The starting design is a nanobody set against thioredoxin from Bacillales, a small redox protein, with all three complementarity-determining regions (CDRs) touching a surface made mostly of loops.

Target sequence: MVKELRANEFDTLVKAEEKPVVLKFTADWCPGCKQLAPIVESVAEELEEEIAFYHVDVDEELEFAQQYQVMSIPTLILFKNGEEADRVTAPEASEEVVRDFSSQ

Starting design: EVQLVESGGGVVQPGGSLRLSCAASGFTVSDNGMKWYRQAAGIERELIAAIRLNAPPDYVDSVKGRFTISRDNSENTMYLQMNSLRAEDTGLYYCATVMLDPGRRIRRYWGQGTLVTVSS

The two are predicted to dock like this:
């Protein structure tokens, strides 16, 4: 299961991480997020050895989401070496799309 | 238009009780996470209770066992039952929700607040 990331864990779990990290910005009330969630879970399990995945709950971490200019959800952000490499808002809920985004 | 209107604040003695209401319009309380915040003088607004869609209500330690968050879907209203009130509970109480607006942007919405004063 993709673990929750709190804003105060970002330095430890993302900036210090040698693997690429995907953050999924989400909320329980978001229909598009509900559709994407099982897809991201499946891809995260498939790529567990190569890529770290976390979700960020915007109900709890709205200010953190705003700091990264996340204006809508769901949004995926890919980090490499602690720096943002790419992002996508409202991606198609398919394993191919999520896998390709995460593996670039 | 999204609006949140708090009511039920007042002056009470220590040990007393109040029930706050948060009447919502422009959205449905059963479809959203809802929260209560309070702001004492000179302090930043703090989250004290949350009611979520898929989880039990959550509370900060200072109010656990004394405060209960709930909602009434037929009246589109969230409540905060406050028992065993203490002087440190004095402050402005706000309800809030986070949702996508019509432009599909995430935004926090606030009420105007209701004042609770606990004094002997």
């Amino acid at each position: 299961m993709v673990k929750e990331l709190r804003a105060n864990e970002f330095d430890t779990l993302v900036k210090a991480e040698e693997k690429p990290v995907v953050l999924k910005f989400t909320a329980d009330w978001c229909p598009g997020c509900k559709q994407l969630a099982p897809i991201v879970e499946s891809v995260a399990e498939e790529l567990e050895e190569e890529i770290a995945f976390y979700h960020v709950d915007v109900d709890e971490e709205l200010e953190f989401a705003q700091q990264y200019q996340v204006m809508s959800i769901p949004t995926l952000i890919l980090f490499k070496n602690g720096e943002e490499a790419d992002r996508v808002t409202a991606p198609e809920a398919s394993e191919e799309v999520v896998r390709d985004f995460s593996s670039q | 238009e999204v609006q949140l209107v708090e009511s039920g604040g007042g002056v009470v003695q220590p040990g007393g009780s109040l029930r706050l209401s948060c009447a919502a319009s422009g959205f449905t309380v059963s479809d959203n996470g809802m929260k209560w915040y309070r702001q004492a003088a000179g302090i930043e607004r703090e989250l004290i209770a949350a009611i979520r869609l898929n989880a039990p209500p959550d509370y900060v330690d200072s109010v656990k066992g004394r405060f209960t968050i709930s909602r009434d879907n037929s009246e589109n209203t969230m409540y905060l039952q406050m028992n065993s009130l203490r002087a440190e509970d004095t402050g402005l109480y706000y309800c809030a929700t986070v949702m996508l607006d019509p432009g599909r942007r995430i935004r926090r919405y606030w009420g105007q607040g209701t004042l609770v004063t606990v004094s002997s």

Every structure and binding outcome here is a computed prediction, and none is an experimental measurement. Residues are numbered sequentially along each chain, without an antibody numbering scheme.

In the binder's CDR1, K35 hydrogen-bonds to the backbone of target D59. In CDR2, R52 forms a salt bridge with target E60, and L53 rests against target D28 and W29. In CDR3, V98 and L100 meet target W29, R104 and I106 make backbone hydrogen bonds to target S72 and M71, respectively, and R108 pairs with target E63. The I106 side chain lies against target V58, L62 and I73.

Each variant is one edit to the incumbent, the best design so far.

## Variant 1: G33→N

G33 in CDR1 only grazes target W29. With asparagine there, predicted engagement with the target intensifies greatly. N33 hydrogen-bonds to target D28 and D59, and binder K35 gains a salt bridge to that same D59. The neutral amide probably succeeds by linking two acidic residues that glycine cannot reach. This variant becomes the incumbent.

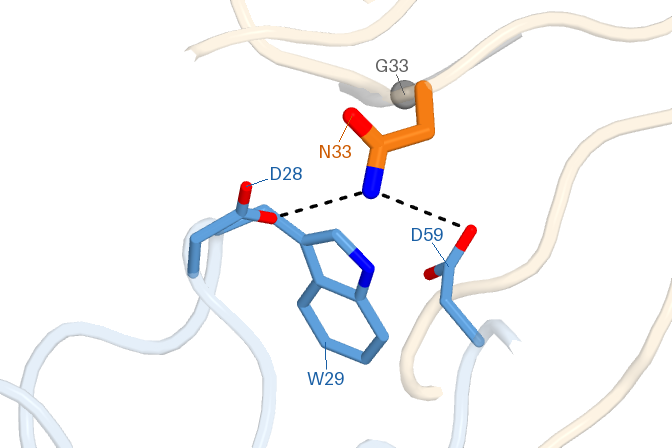
G33→N near target D28, W29 and D59, with the old side chain in gray, the new one in orange and target residues in blue. These views use one predicted model apiece and draw its polar contacts as dashes; the text follows the consensus of the predictions, so the two can differ.

## Variant 2: V98→F

Binder V98 lies against target W29 and hydrogen-bonds to it through the backbone. The phenylalanine variant shows greatly reduced predicted binding. No reliable pose emerges, so its contacts are unknown, but the rigid ring may be too large for the space.

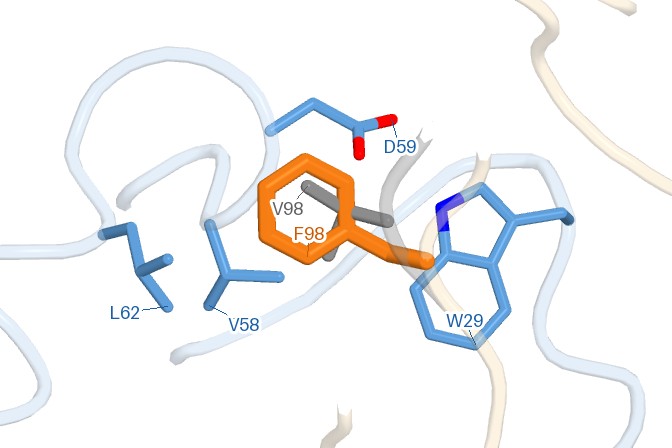
V98→F with target W29, V58, D59 and L62.

## Variant 3: N32→Y

N32 in CDR1 makes only glancing contact with target W29. The modelled outcome of the edit is a more stable complex. Y32 settles against that tryptophan, and its broad aromatic ring probably buries surface that the short amide leaves exposed. The edit joins N33 in the incumbent.

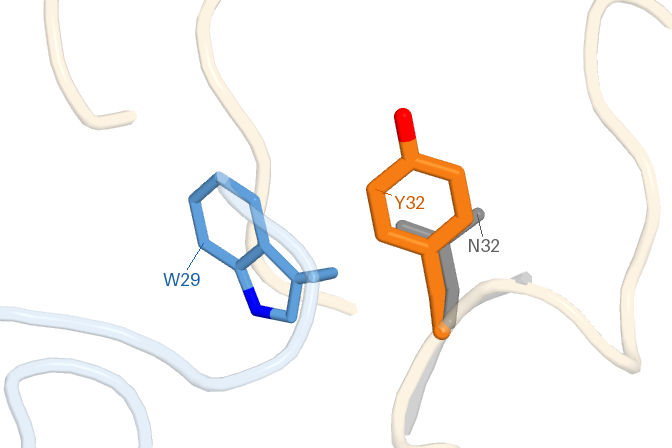
N32→Y beside target W29.

## Variant 4: R108→F

Binder R108 touches target L62 and forms a salt bridge with target E63, both in a helix. Against the incumbent, the predicted result is a loss. F108 keeps the leucine contact but cannot pair with the glutamate, a likely cost. Binder K35 also loses its bridge to target E60, and binder I106 its contact with target L62.

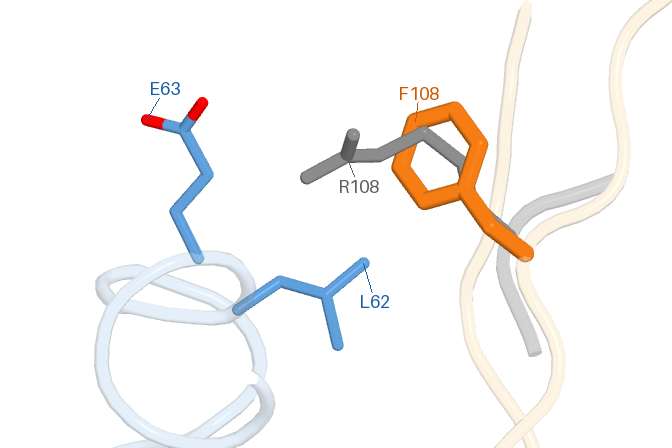
R108→F with target L62 and E63.

## Variant 5: M99→V

M99 in CDR3 scarcely reaches target W29. With valine, computed binding is far down on the incumbent. V99 is just as peripheral, and binder I106 loses contact with target V70. These small changes do not explain so large a drop; methionine may help shape the loop.

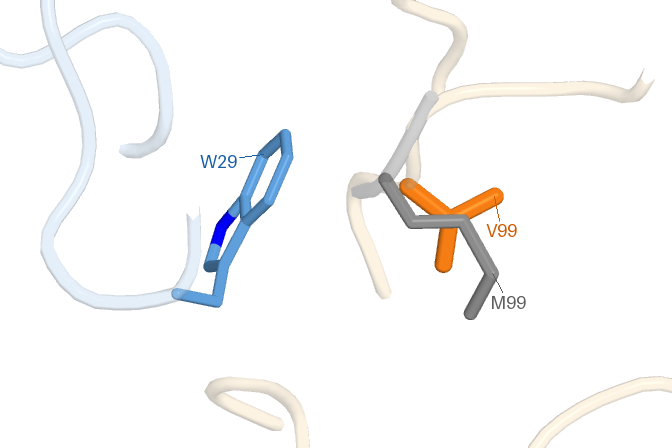
M99→V near target W29.

## Variant 6: D31→V

D31 in CDR1 only brushes target W29. According to the prediction, valine makes the binder worse at holding the target. V31 adds no firmer contact, and binder I106 slips from target V70. The local contacts offer no clear cause.

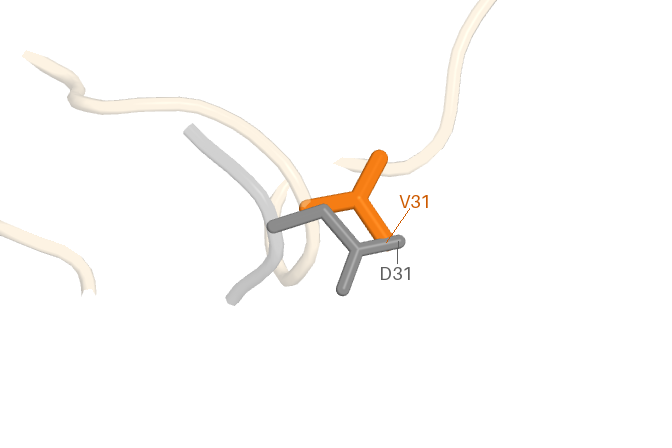
D31→V, with no target residue close enough to be drawn.

## Variant 7: I106→S

In the incumbent, I106 nestles among target V58, L62, V70, M71, S72 and I73. With serine, predicted engagement fades sharply. The backbone bond to target M71 survives, but the packing disappears, as does the bond from binder R104 to target S72. A small polar side chain apparently cannot fill this largely hydrophobic pocket.

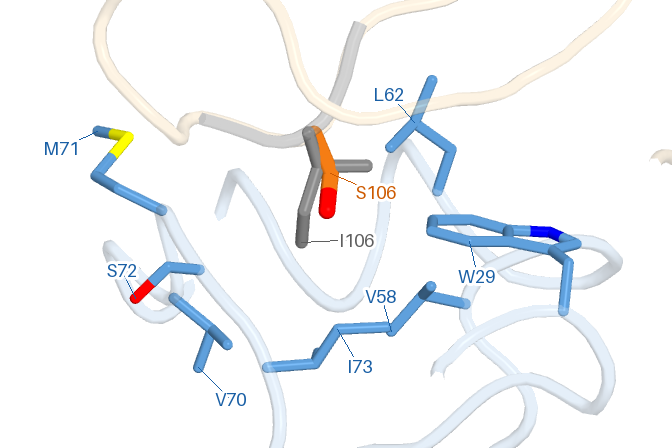
I106→S with target W29, V58, L62, V70, M71, S72 and I73.

## Variant 8: K35→Y

Binder K35 bonds to the backbone of target D59 and forms salt bridges with target D59 and E60. The tyrosine variant shows much weaker modelled binding. Y35 touches and hydrogen-bonds to the aspartate, but both bridges are gone. Positive charge seems to matter more to this acidic loop than a hydrogen bond alone.

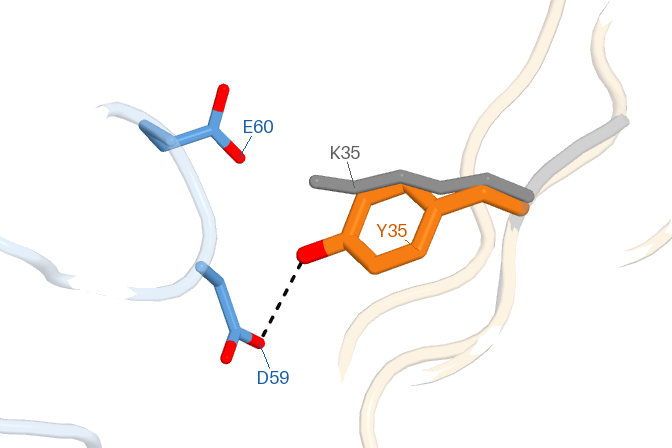
K35→Y beside target D59 and E60.

## Variant 9: N33→D

Binder N33 hydrogen-bonds to target D28 and D59. The edit is predicted to destabilize the complex. D33 still lies against target D59, but loses both bonds and brings like charges together. Since the two side chains are nearly identical in shape, repulsion and the missing hydrogen-bond donor are the likely causes.

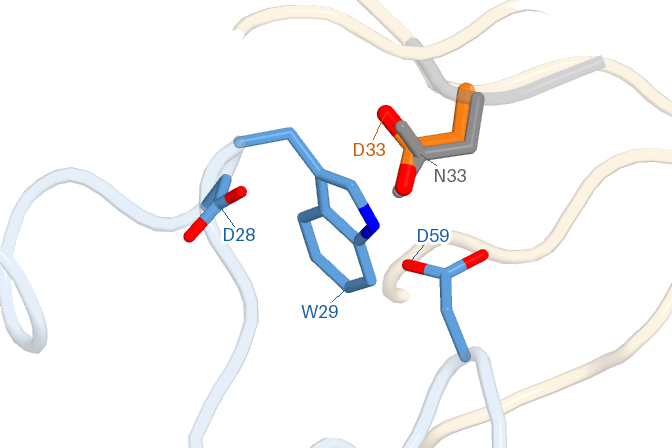
N33→D with target D28, W29 and D59.

## Variant 10: R108→Y

Tyrosine replaces the binder arginine that contacts target L62 and E63. The computed result is a loss relative to the incumbent. Y108 keeps only the leucine contact, and binder K35 and I106 lose the same contacts as with phenylalanine. A hydroxyl on the ring appears to be no substitute for a positive charge.

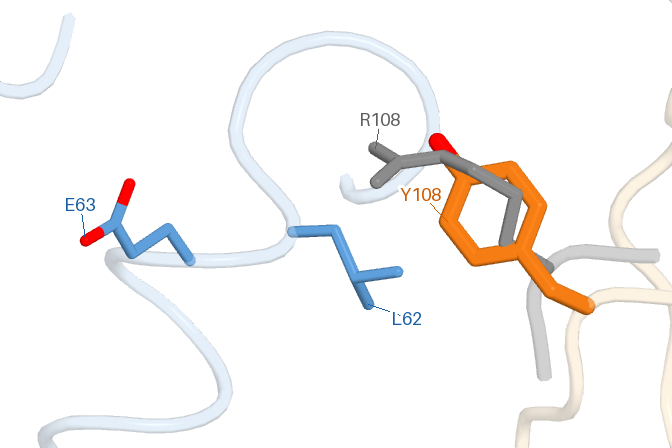
R108→Y beside target L62 and E63.

## Variant 11: M99→W

Binder M99, in marginal contact with target W29, becomes tryptophan. Predicted binding falls far below the incumbent's. W99 hardly meets the target, while binder V98 loses its bond to target W29 and binder I106 leaves target V70. That both a smaller branched residue and a larger ring fare badly suggests a structural role for methionine within CDR3.

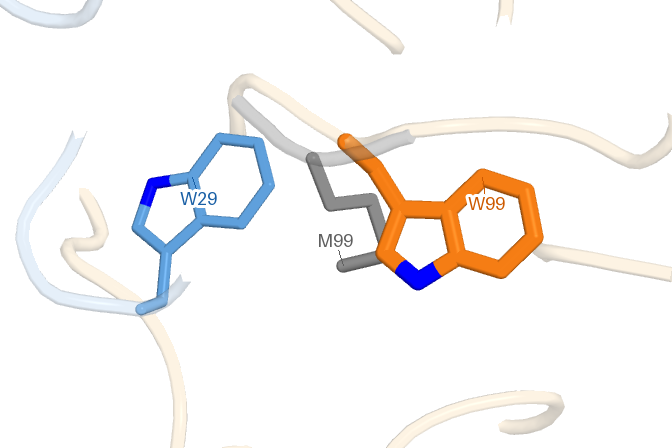
M99→W near target W29.

## Variant 12: N33→P

Proline replaces the binder amide that links target D28 and D59. The prediction is a binder less able to hold the target. P33 rests on target W29 and D59 but cannot donate hydrogen bonds. Binder K35 and R52 lose their bridges to target E60, and binder V98 its bond to target W29, suggesting that the disturbance spreads.

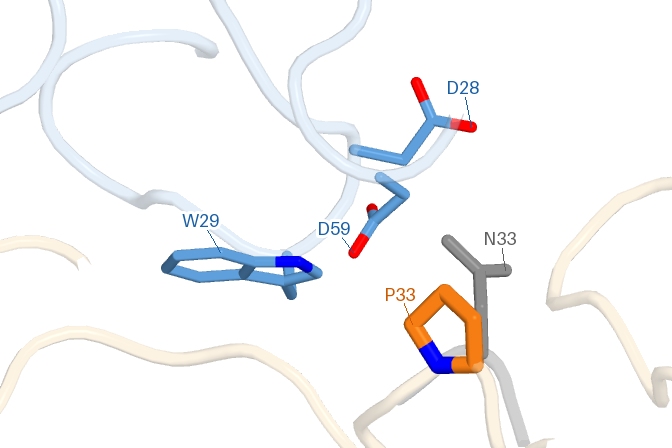
N33→P with target D28, W29 and D59.

## Variant 13: N54→D

N54 in CDR2 lightly touches target D28. With aspartate, engagement is expected to fade. D54 places a negative charge near that target carboxylate, and repulsion is the probable cost. Elsewhere, binder L100 gains contact with target S72, while binder I106 loses target V70.

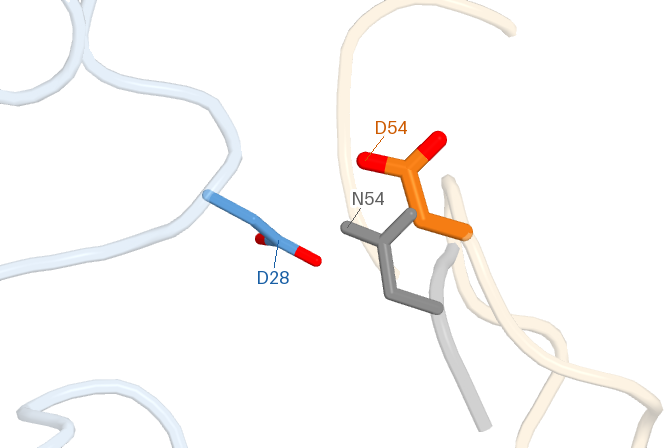
N54→D beside target D28.

## Variant 14: R104→I

R104 in CDR3 hydrogen-bonds through its backbone to target S72. The isoleucine variant shows reduced predicted binding. I104 loses that bond and only grazes target M71; again, binder L100 gains target S72 and binder I106 loses target V70. Branching close to the main chain may disfavor the backbone geometry that the bond needs.

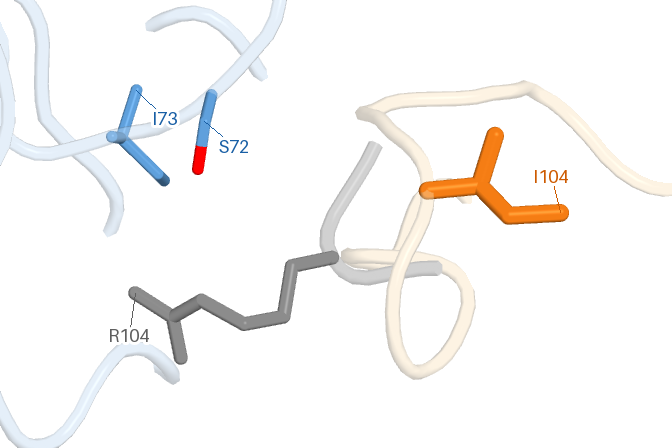
R104→I with target S72 and I73.

## Variant 15: I106→W

Binder I106 occupies the pocket between target V58, L62 and the V70 to I73 loop. In the model, tryptophan strongly destabilizes the complex. The binder cannot be placed with confidence, so there are no contacts to inspect. The double ring plausibly overfills the pocket.

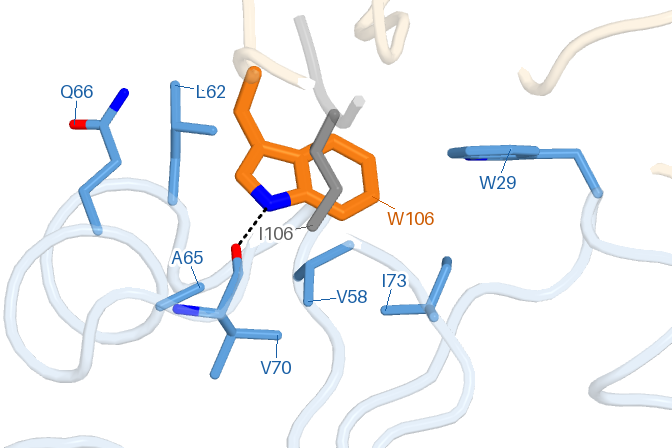
I106→W with target W29, V58, L62, A65, Q66, V70 and I73.

## Variant 16: R52→G

R52 in CDR2 forms a salt bridge with target E60. Compared with the incumbent, the predicted result is a wash. G52 makes no lasting target contact, so the bridge seems to add little, perhaps because binder K35 already pairs with the same glutamate. The incumbent keeps R52.

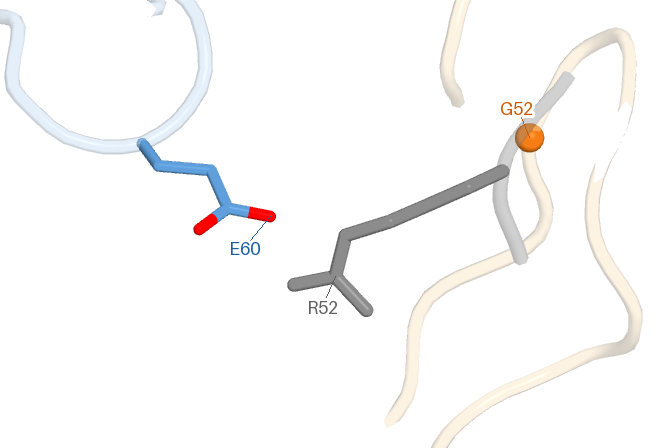
R52→G near target E60.

## Variant 17: I106→L

Binder I106, packed against target V58, L62 and V70 to I73, changes to its isomer leucine. Computed binding is up on the incumbent. L106 keeps the backbone bond to target M71 and trades target V70 and S72 for W29. Binder V98 now reaches target L62, and binder L100 reaches target I73. Moving the branch one carbon outward probably lets CDR3 fit more snugly. The edit is carried forward.

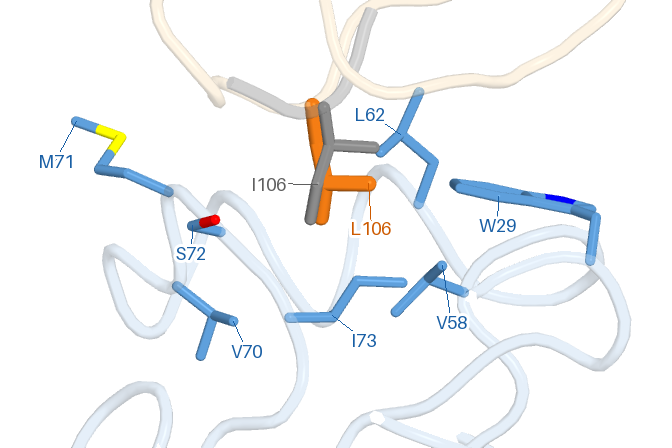
I106→L with target W29, V58, L62, V70, M71, S72 and I73.

## Variant 18: R104→G

In the new incumbent, R104 still bonds through its backbone to target S72. Glycine is predicted to make the binder no better or worse at holding the target. G104 keeps the bond, although binder L100 loses target I73. Taken with the isoleucine variant, this suggests that the backbone matters more here than the charge. R104 stays.

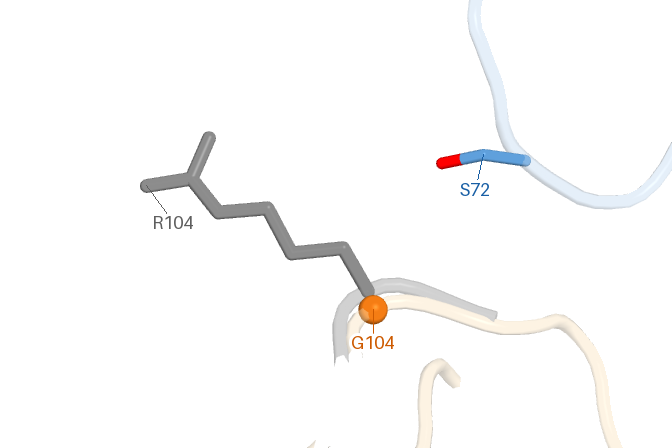
R104→G beside target S72.

## Variant 19: V98→L

Binder V98 makes a backbone bond to target W29 and touches target L62. With leucine, predicted engagement remains about steady. L98 lies against target W29, V58, D59 and L62, but its backbone bond is gone. Binder L106 also loses target L62, and binder R108 its bridge to target E63. Gains and losses appear to cancel, and V98 stays.

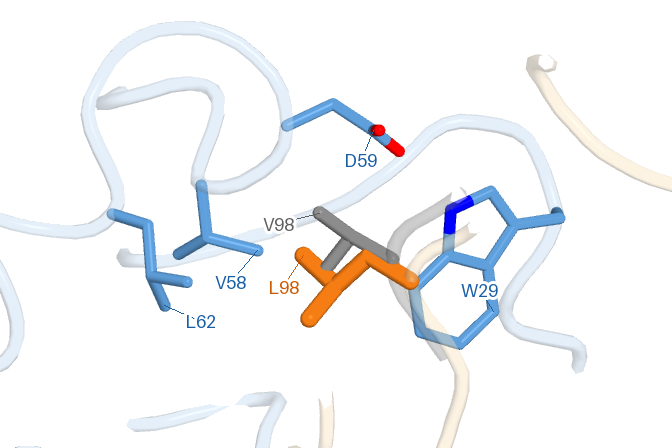
V98→L with target W29, V58, D59 and L62.

## The resulting design

The best design in the series carries G33→N, N32→Y and I106→L. It is predicted to bind far better than the start, and its interface is modelled with confidence.

Final design: EVQLVESGGGVVQPGGSLRLSCAASGFTVSDYNMKWYRQAAGIERELIAAIRLNAPPDYVDSVKGRFTISRDNSENTMYLQMNSLRAEDTGLYYCATVMLDPGRRLRRYWGQGTLVTVSS

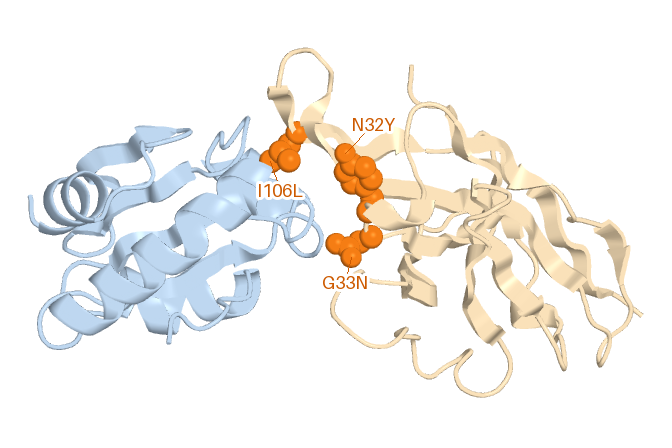
The whole final complex, with the target in pale blue, the binder in pale orange and the side chains that differ from the start as orange spheres.

The predictions favor a binder that meets two kinds of surface on this target. The hydrophobic patch around target W29, V58, L62 and I73 suits a medium aliphatic side chain at binder position 106, with leucine ahead of isoleucine, along with valine or leucine at 98 and tyrosine at 32. The target's acidic D28, D59, E60 and E63 suit a neutral hydrogen-bond donor at binder position 33 and positive charges at 35 and 108. The binder's arginine side chains at 52 and 104 each appear dispensable, provided that 104 keeps its backbone bond to target S72.

On the binder, the predictions disfavor large rings at 98 or 106, a small polar residue at 106, aromatics in place of the charges at 35 and 108, aspartate at 33 or 54, proline at 33 and isoleucine at 104. They also favor keeping D31 and especially M99, even though both hardly touch the target.